Changing a minibinder for ribose 5-phosphate isomerase B, one candidate at a time

The target is ribose 5-phosphate isomerase B from Bacteroidota, an enzyme that interconverts two five-carbon sugar phosphates. The binder is a 71-residue minibinder. The interfaces described here are built by a model and the binding effects are predicted from them; nothing has been measured.

Target sequence: MVKIAIASDHAGFLYKNKLVAYLISEGYEVKDFGTNSEESMDYPDTAHPLAEAVENGDFVFGFTLCGSGNGITMTANKHQKIRAALCWTAEIASLARAHNNANVCGIPARFVSYEEAENIVKVFLESEFEGGRHQKRIDKIAIS

Starting design: GRLLTKSEARRVRRALRLVLEFMMDNNSDGIVNRLFDEIQDVPVKVAKRRYPDGSEEQMRQVFREVYRELQ

Structure prediction before any mutation:
Amino acid sequence: MVKIAIASDHAGFLYKNKLVAYLISEGYEVKDFGTNSEESMDYPDTAHPLAEAVENGDFVFGFTLCGSGNGITMTANKHQKIRAALCWTAEIASLARAHNNANVCGIPARFVSYEEAENIVKVFLESEFEGGRHQKRIDKIAIS
Amino acid sequence: GRLLTKSEARRVRRALRLVLEFMMDNNSDGIVNRLFDEIQDVPVKVAKRRYPDGSEEQMRQVFREVYRELQ
Repeated sequence: MVKIAIASDHAGFLYKNKLVAYLISEGYEVKDFGTNSEESMDYPDTAHPLAEAVENGDFVFGFTLCGSGNGITMTANKHQKIRAALCWTAEIASLARAHNNANVCGIPARFVSYEEAENIVKVFLESEFEGGRHQKRIDKIAIS
Repeated sequence: GRLLTKSEARRVRRALRLVLEFMMDNNSDGIVNRLFDEIQDVPVKVAKRRYPDGSEEQMRQVFREVYRELQ
């Protein structure tokens, strides 16, 4: 069973809870790293714990949501072993996995419908890393 | 749609209960009450996919029953 981490700021809160319902209903093991209400809050406060847990191997994949997806994705990418991809579409989500071995998917909650966000999650989880020439390229992402 | 069998209804109820319990455990007090109408379509859609000829109205009624039990 694949263990999934999920987090958002307040802008992604509703979509996060709907995605949690989806993931639980599909049989995934999920941990919700917050936020836990609609109150305004700072996205790094939920993104950092999620990124640490994925980086440590506690979860296979993470999903992070904020308004545009940018800040929460940038935050996750500060972690050495995280490859977070901002995914506006299911096609981008597929390639993030297949070509880039992404382990975190950022979702722009204010810019996609819930149905598209759910499809982004589904496709991200279904897509497999292709390896080969892509491995050599992603090995160069980390500075050290 | 057709009424679910007793065993199908039990499986649907179990799945829907897991969703509600998870959300109550992970959110501030009162949040699930405010979100109930907005989220109910998601687990019902998944249940409908599993039982495509099953009554969606029955699935929604099961969701409401479980919600009342957890109050």

The starting design lays two helices and the loop between them on the target. On helix 1, the binder's Val19 and Phe22 cover a greasy patch that includes the target's Val20, Ala21, Ile24 and Val30. In the loop, the binder's Asn27 and Ser28 hydrogen-bond to the target's Asn17 and Asn36. On helix 2, Ile31 and Leu35 rest against the target's Phe13, and Val42 sits among Lys18, Ala21, Tyr22 and Tyr114. Further along, the binder's Lys45 and Arg49 form salt bridges with the target's Glu118 and Glu26. Each candidate below is compared with the baseline, meaning the best design so far.

1. The first candidate changes Phe22 to Leu on helix 1. The predicted effect is strongly negative, and the starting design remains the baseline. Phe22 lies against the target's Val20, Ile24, Val30 and Asp32. The model gives no placement of the Leu version that can be trusted, so its new contacts can't be read. One plausible reason is that Leu gives up the aromatic ring and puts no polar group in its place.

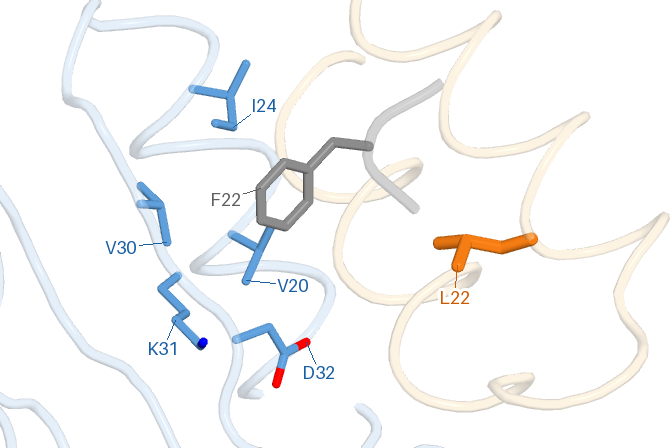
Phe22 to Leu, laid onto the earlier design's placement, with the old side chain gray, the new one orange, and the target's Val20, Ile24, Val30, Lys31 and Asp32 blue. Throughout, dashed lines are the polar contacts of just the one model drawn; a bond that most other predictions lack is treated as absent in the text.

2. Next, Leu18 on helix 1 becomes Arg. This candidate is predicted to rank higher than the starting design, and it becomes the new baseline. Leu18 only grazes the target's Ile24, while Arg18 lies firmly against it. Arg is the longer side chain, and its extra reach probably accounts for the fuller contact. Since this is the only change, the predicted gain belongs to it.

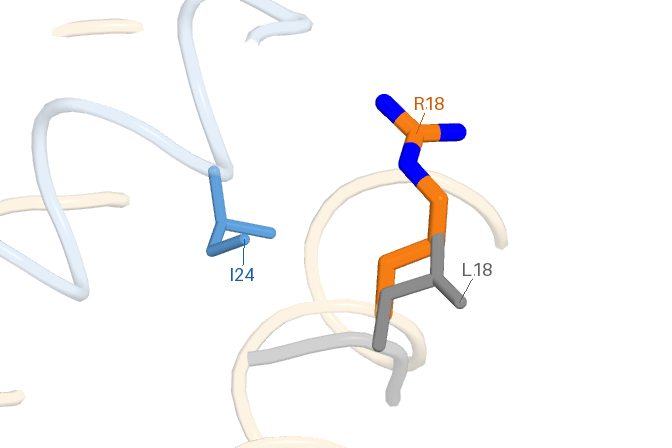
Leu18 to Arg, beside the target's Ile24.

3. Three changes arrive together: Ala15 to Val and Phe22 to His on helix 1, and Glu38 to His on helix 2. The candidate is expected to be a stronger binder than the baseline, and all three changes are carried forward. Val15 now rests on the target's Ser25, where Ala15 had no steady contact. His22 keeps Val20 and Ile24 but gives up Val30 and Asp32, and His38 stays against Leu14 as Glu38 did. The larger side chain at 15 may contribute, but the three changes can't be separated.

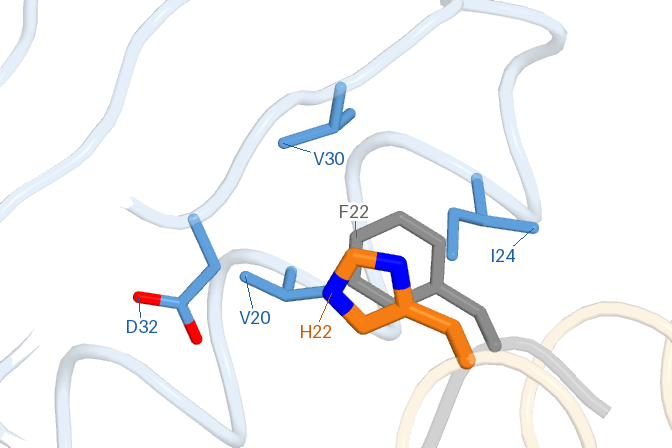
Phe22 to His, near the target's Val20, Ile24, Val30 and Asp32.

4. This candidate pairs Asn26 to Tyr, at the end of helix 1, with Ile39 to His on helix 2. It ranks far lower in the predictions, so the baseline stands. Asn26 only brushes the target's Asp32 and Asn36, while Ile39 sits against Asn17 and Lys18. No dependable placement emerges for the changed protein, so the contacts can't say which change does the harm. At 39, swapping a greasy side chain for a more polar one may be part of it.

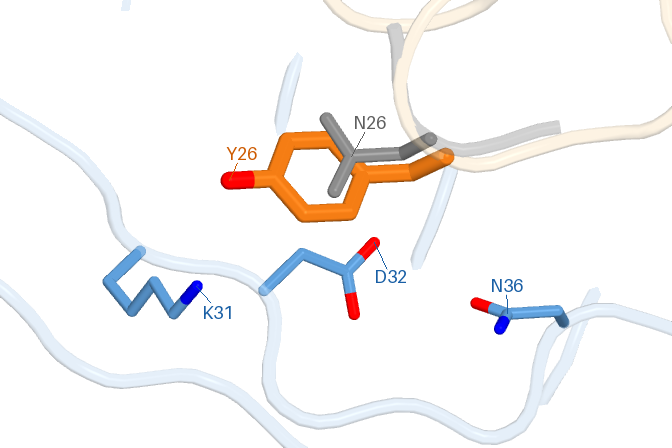
Asn26 to Tyr, near the target's Lys31, Asp32 and Asn36.

5. Here His22 becomes Lys and Val42, midway along helix 2, becomes Glu. The predicted effect is strongly negative, and neither change is kept. Lys22 holds on to the target's Ile24 and gains a salt bridge with Glu29, but loses Val20. Glu42 keeps all four of Val42's neighbors, Lys18, Ala21, Tyr22 and Tyr114, and adds a salt bridge with Lys18. It also brings a negative charge close to the target's Glu118, and that repulsion may outweigh the gain. The pair leaves the blame shared.

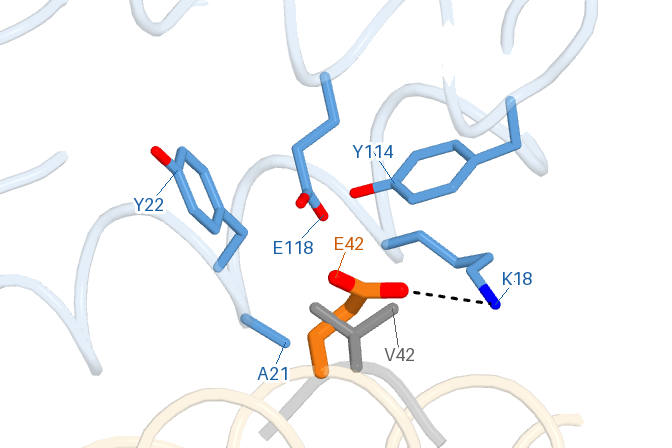
Val42 to Glu, among the target's Lys18, Ala21, Tyr22, Tyr114 and Glu118.

6. The loop residue Asn27 changes to Arg, and His38 on helix 2 changes to Trp. This is expected to be a much weaker binder, and the baseline is unchanged. Arg27 trades light contact with the target's Phe13, Asn17 and Asn36 for a light touch on Asp32. Trp38 leaves Leu14 and settles on Lys18, Ala21 and Tyr114. The whole binder shifts on the target, and Leu35 loses Phe13 along the way. Trp is much bulkier than His, which may help push the binder out of place, though Arg27 could share in this.

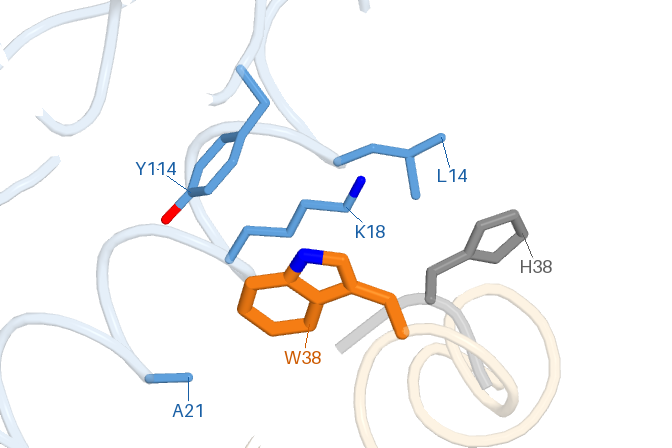
His38 to Trp, with the target's Leu14, Lys18, Ala21 and Tyr114.

7. Two changes on helix 2 come together, Asp29 to Pro at its start and Pro43 to Ala further along. The candidate ranks higher by prediction and becomes the new baseline. Neither residue matters much as a direct contact: position 29 has no steady one before or after, and position 43 goes from grazing the target's Ala21 and Ser25 to grazing Ser25 alone. Nearby, however, His38 gains Lys18 and Ile39 gains Ala21. Proline restricts the backbone in a way other residues don't, so the benefit may come through the binder's own shape. Which change matters more is unknown.

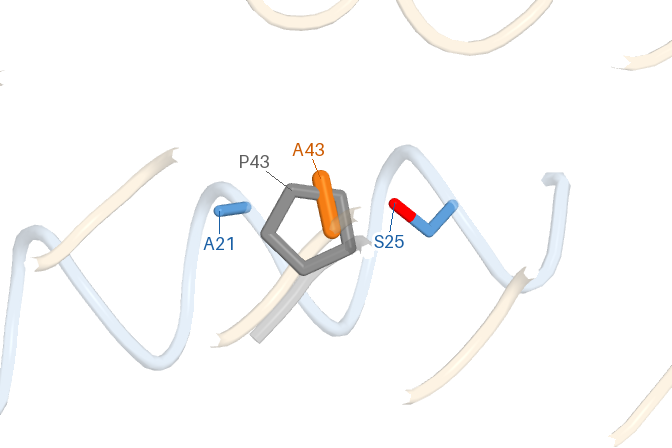
Pro43 to Ala, near the target's Ala21 and Ser25.

8. A single change turns Asn26 into Glu. The predicted effect is negative, and by a wide margin, so Asn26 stays. Asn26 lightly touches the target's Asp32 and Asn36, whereas Glu26 has no steady contact at all. Adding a negative charge near the acidic Asp32 is a likely cause.

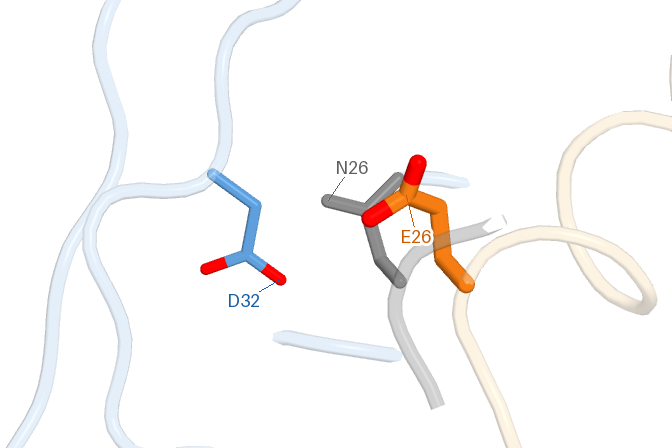
Asn26 to Glu, near the target's Asp32.

9. This candidate combines Asn26 to Lys, Ala43 to Asn and Lys45 to Leu. It is predicted to rank far below the baseline, which is retained. Lys26 looks good in isolation: its side chain hydrogen-bonds to the backbone of the target's Asp32, and it rests on Asp32 and Asn36. Asn43 has no steady contact. Leu45 sits against Tyr114 but can't form the salt bridges that Lys45 makes with Glu115 and Glu118. Ile31 also loses Phe13 and Ser37. The missing positive charge at 45 is a reasonable suspect, though not an isolated one.

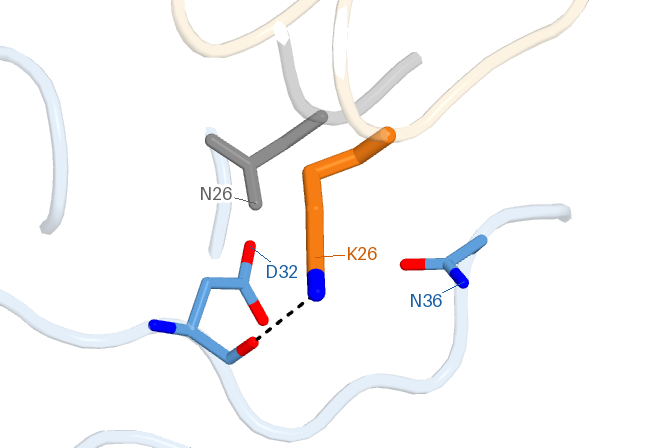
Asn26 to Lys, with the target's Asp32 and Asn36.

10. His38 to Trp returns, this time beside Lys45 to Tyr. The candidate is expected to bind much more weakly, and nothing is carried forward. In the baseline, His38 lies on the target's Leu14 and Lys18, and Lys45 bridges to Glu115 and Glu118. The model again offers no placement worth reading for the changed protein. Tyr lacks the positive charge that those two acids attract, which may be part of the trouble, but the effect of Trp38 is mixed in with it.

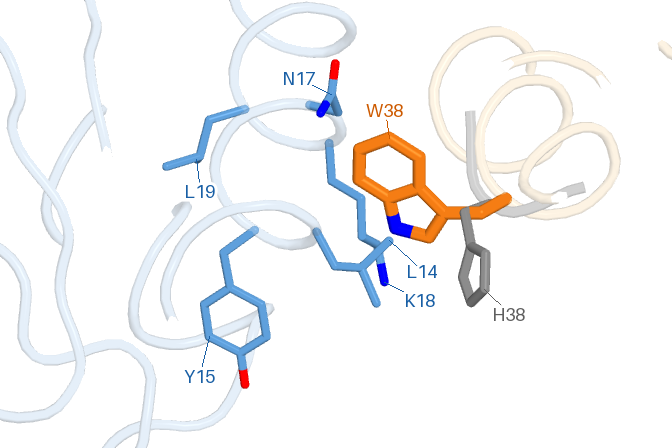
His38 to Trp, laid onto the earlier design's placement, with the target's Leu14, Tyr15, Asn17, Lys18 and Leu19.

11. Ile39 changes to Val on its own. The predicted effect is close to neutral, and the baseline keeps Ile39. Ile39 rests on the target's Asn17, Lys18 and Ala21, while Val39 only skims Asn17 and Ala21. Val is slightly smaller but just as greasy, which may be why the thinner contact costs so little.

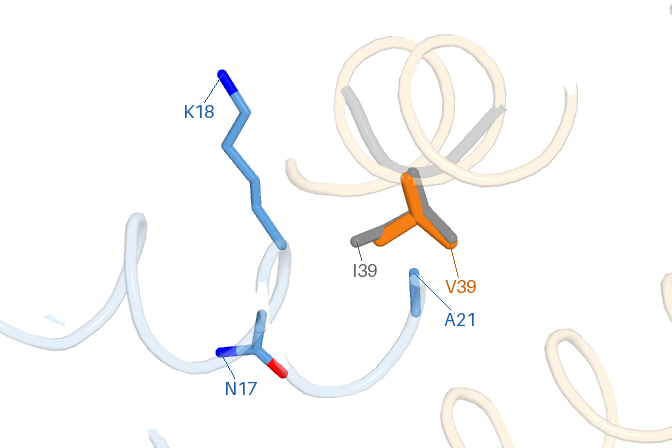
Ile39 to Val, near the target's Asn17, Lys18 and Ala21.

12. Val46, toward the far end of the helix 2 contact, becomes Ala. This lone change is predicted to make a much weaker binder, and Val46 is retained. Val46 sits against the target's Tyr22 and Ser25. Ala46 loses Tyr22 and merely brushes Ser25 and Glu26. The smaller side chain probably leaves the space beside Tyr22 poorly filled.

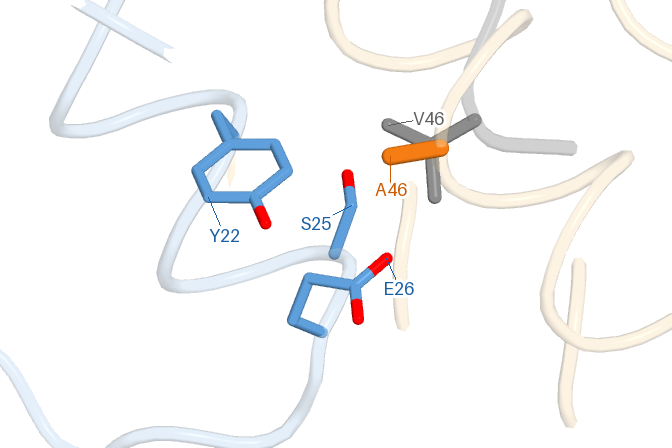
Val46 to Ala, near the target's Tyr22, Ser25 and Glu26.

13. Three changes are made at once: His22 to Gln, Ala43 to Val and Arg49 to Gln. The candidate ranks level with the baseline in the predictions, and the baseline does not move. Gln22 keeps Val20 and Ile24, and its side chain adds a hydrogen bond to the backbone of the target's Val30. Val43 grazes Ala21 and Ser25. Gln49, being uncharged, gives up Arg49's salt bridge with Glu118 and only skims Glu26. The new hydrogen bond may offset that loss, though only the sum of the three changes is known.

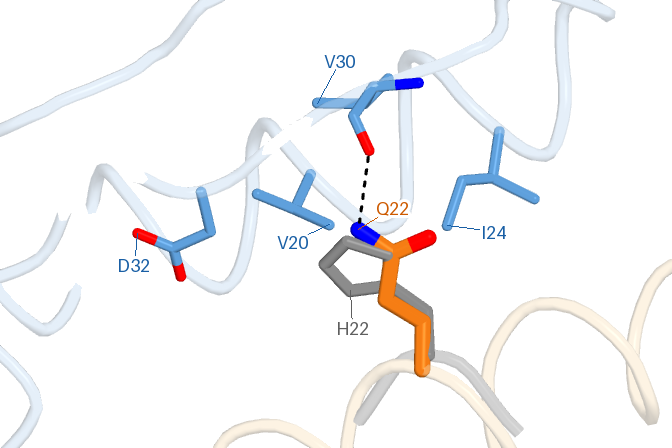
His22 to Gln, with the target's Val20, Ile24, Val30 and Asp32.

14. Asn26 to Thr is combined with Arg49 to Lys and Arg50 to Ser. The predicted effect is strongly negative, so all three are dropped. Thr26 keeps a light touch on the target's Asn36 but loses Asp32. Lys49 swaps the salt bridge with Glu118 for one with Glu26, and position 50 has no steady contact either way. Asn27 even gains a hydrogen bond to Asn17. These modest shifts do not explain so large a drop.

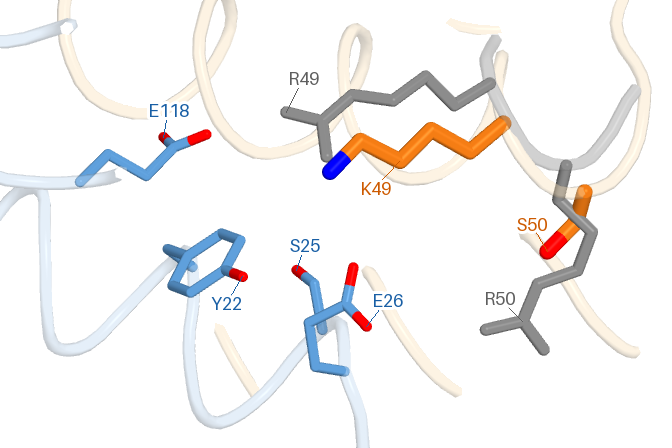
Arg49 to Lys and Arg50 to Ser, near the target's Tyr22, Ser25, Glu26 and Glu118.

15. On helix 1, Val15 changes to His and Arg18 to Val. The candidate is predicted to rank far lower, and the baseline holds. His15 only skims the target's Ser25, where Val15 rested firmly. Arg18 lies on Ile24 and its side chain hydrogen-bonds to the backbone of Tyr28; Val18 just grazes Ile24. Elsewhere, His22 loses Val20, His38 loses Leu14 and Ile39 loses Asn17. Val is shorter than Arg and can't form that hydrogen bond, a likely contributor alongside the change at 15.

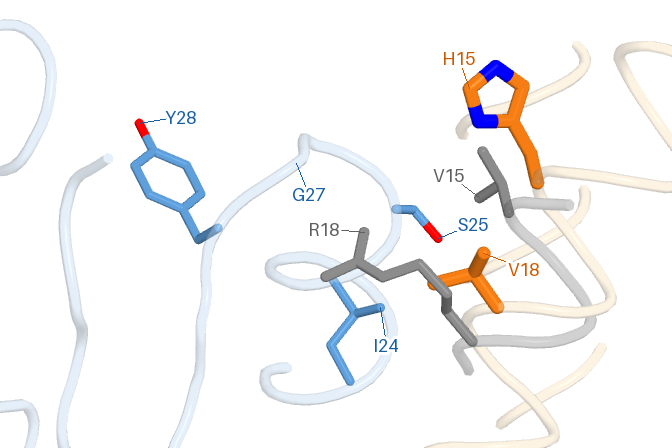
Arg18 to Val and Val15 to His, near the target's Ile24, Ser25, Gly27 and Tyr28.

16. Two greasy positions on helix 2 change together, Ile31 to Ser and Val42 to Met. This is expected to be a far weaker binder, and both originals stay. Ser31 still meets the target's Phe13 and Ser37, and Met42 keeps Lys18, Tyr22 and Tyr114 but loses Ala21. Asn27 gains contacts with Phe13 and Asn17, while His38 loses Lys18. Ser is small and polar, so it is probably a poorer partner for Phe13, but the contact changes alone don't settle the matter.

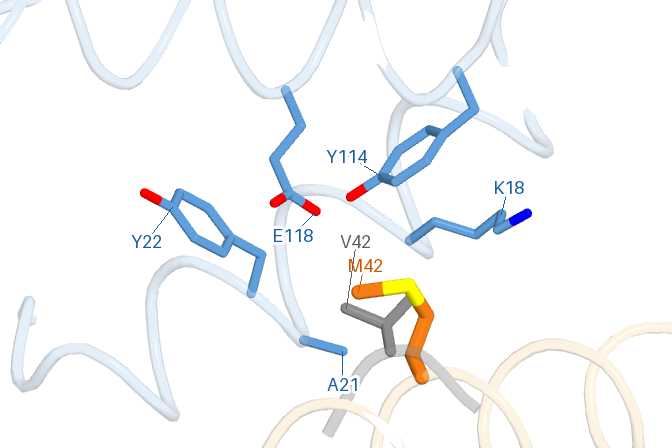
Val42 to Met, among the target's Lys18, Ala21, Tyr22, Tyr114 and Glu118.

17. Lys45 to Tyr is now tried alone. The predicted effect is negative and large, and Lys45 remains. The salt bridges with the target's Glu115 and Glu118 disappear, leaving Tyr45 with a slight touch on Glu118. Ile39 also loses its contacts with Asn17, Lys18 and Ala21. The simplest reading is that this acidic corner wants a positive charge, which Tyr doesn't supply.

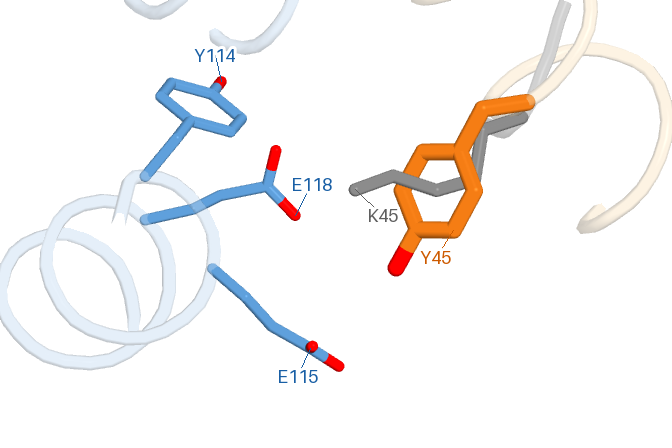
Lys45 to Tyr, near the target's Tyr114, Glu115 and Glu118.

18. The last candidate changes Val19 to Ala, Asn26 to Arg and Arg50 to Leu. It ranks far below the baseline by prediction, and none of the three is adopted. Val19 rests on the target's Ala21 and Ile24, Asn26 touches Asp32 and Asn36 lightly, and Arg50 has no steady contact. With no trustworthy placement of the new version, its contacts give no explanation. Ala's smaller size could weaken the greasy contact at 19, but that remains untested by itself.

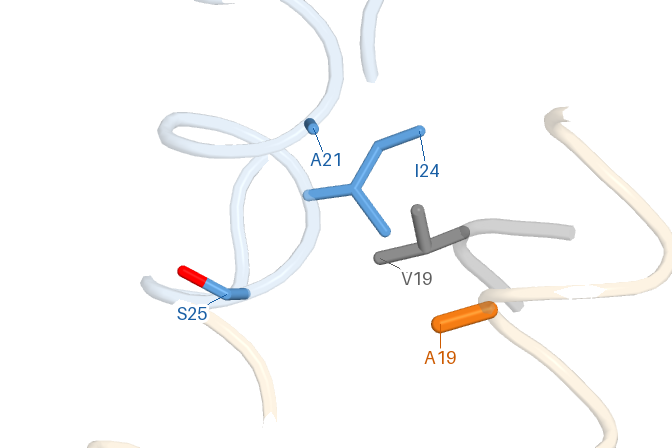
Val19 to Ala, near the target's Ala21, Ile24 and Ser25.

The overall best is the candidate from paragraph 7. It differs from the starting design by Ala15 to Val, Leu18 to Arg, Phe22 to His, Asp29 to Pro, Glu38 to His and Pro43 to Ala, and it is predicted to be a far stronger binder than that design. The model is confident in its interface, though whether it really binds is unknown.

Final design: GRLLTKSEARRVRRVLRRVLEHMMDNNSPGIVNRLFDHIQDVAVKVAKRRYPDGSEEQMRQVFREVYRELQ

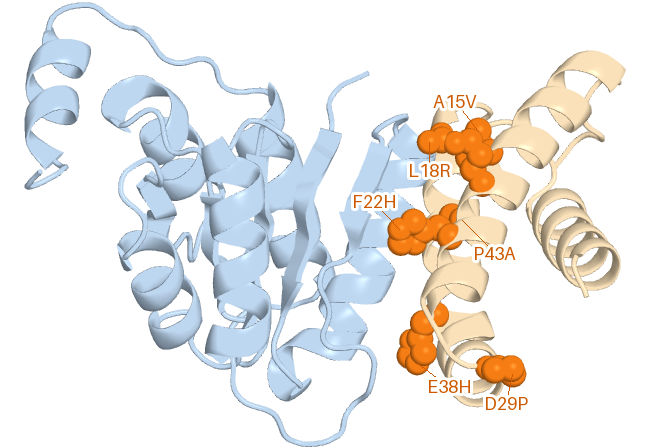
The whole final complex, with the target pale blue, the binder pale orange, and the side chains that differ from the starting design shown as orange spheres.

What does this target want from a binder? The predictions favor a greasy core flanked by positive charge. On helix 2, position 46 needs Val's bulk beside the target's Tyr22, since Ala alone is predicted to cost a great deal. Position 39 accepts Ile or Val. Val42 and Ile31 are best left greasy, although their replacements were only tried alongside other changes.

Position 45 should carry a positive charge facing the target's Glu115 and Glu118. Tyr fails there by itself, and Leu fails in company. Arg49 also meets Glu118, but its charge seems less critical, because Gln appears in a candidate that holds level.

On helix 1, a long Arg at 18 is favored against Ile24, and it is the one gain traced to a single change. Val at 15 looks useful beside Ser25, within a group. Position 22 suits His, and perhaps Gln, while Leu is best avoided. At 38, His belongs to a successful group, and Trp appears only in candidates that fall far behind.

Position 26 is the strictest warning. Glu alone is strongly unfavorable, and Tyr, Lys, Thr and Arg all sit in candidates that rank far lower, so the predictions favor leaving Asn there. Lys26 also teaches a wider lesson: a new hydrogen bond does not guarantee a better predicted binder. Finally, residues with little direct contact, such as 29 and 43, can still matter, perhaps by shaping the binder itself.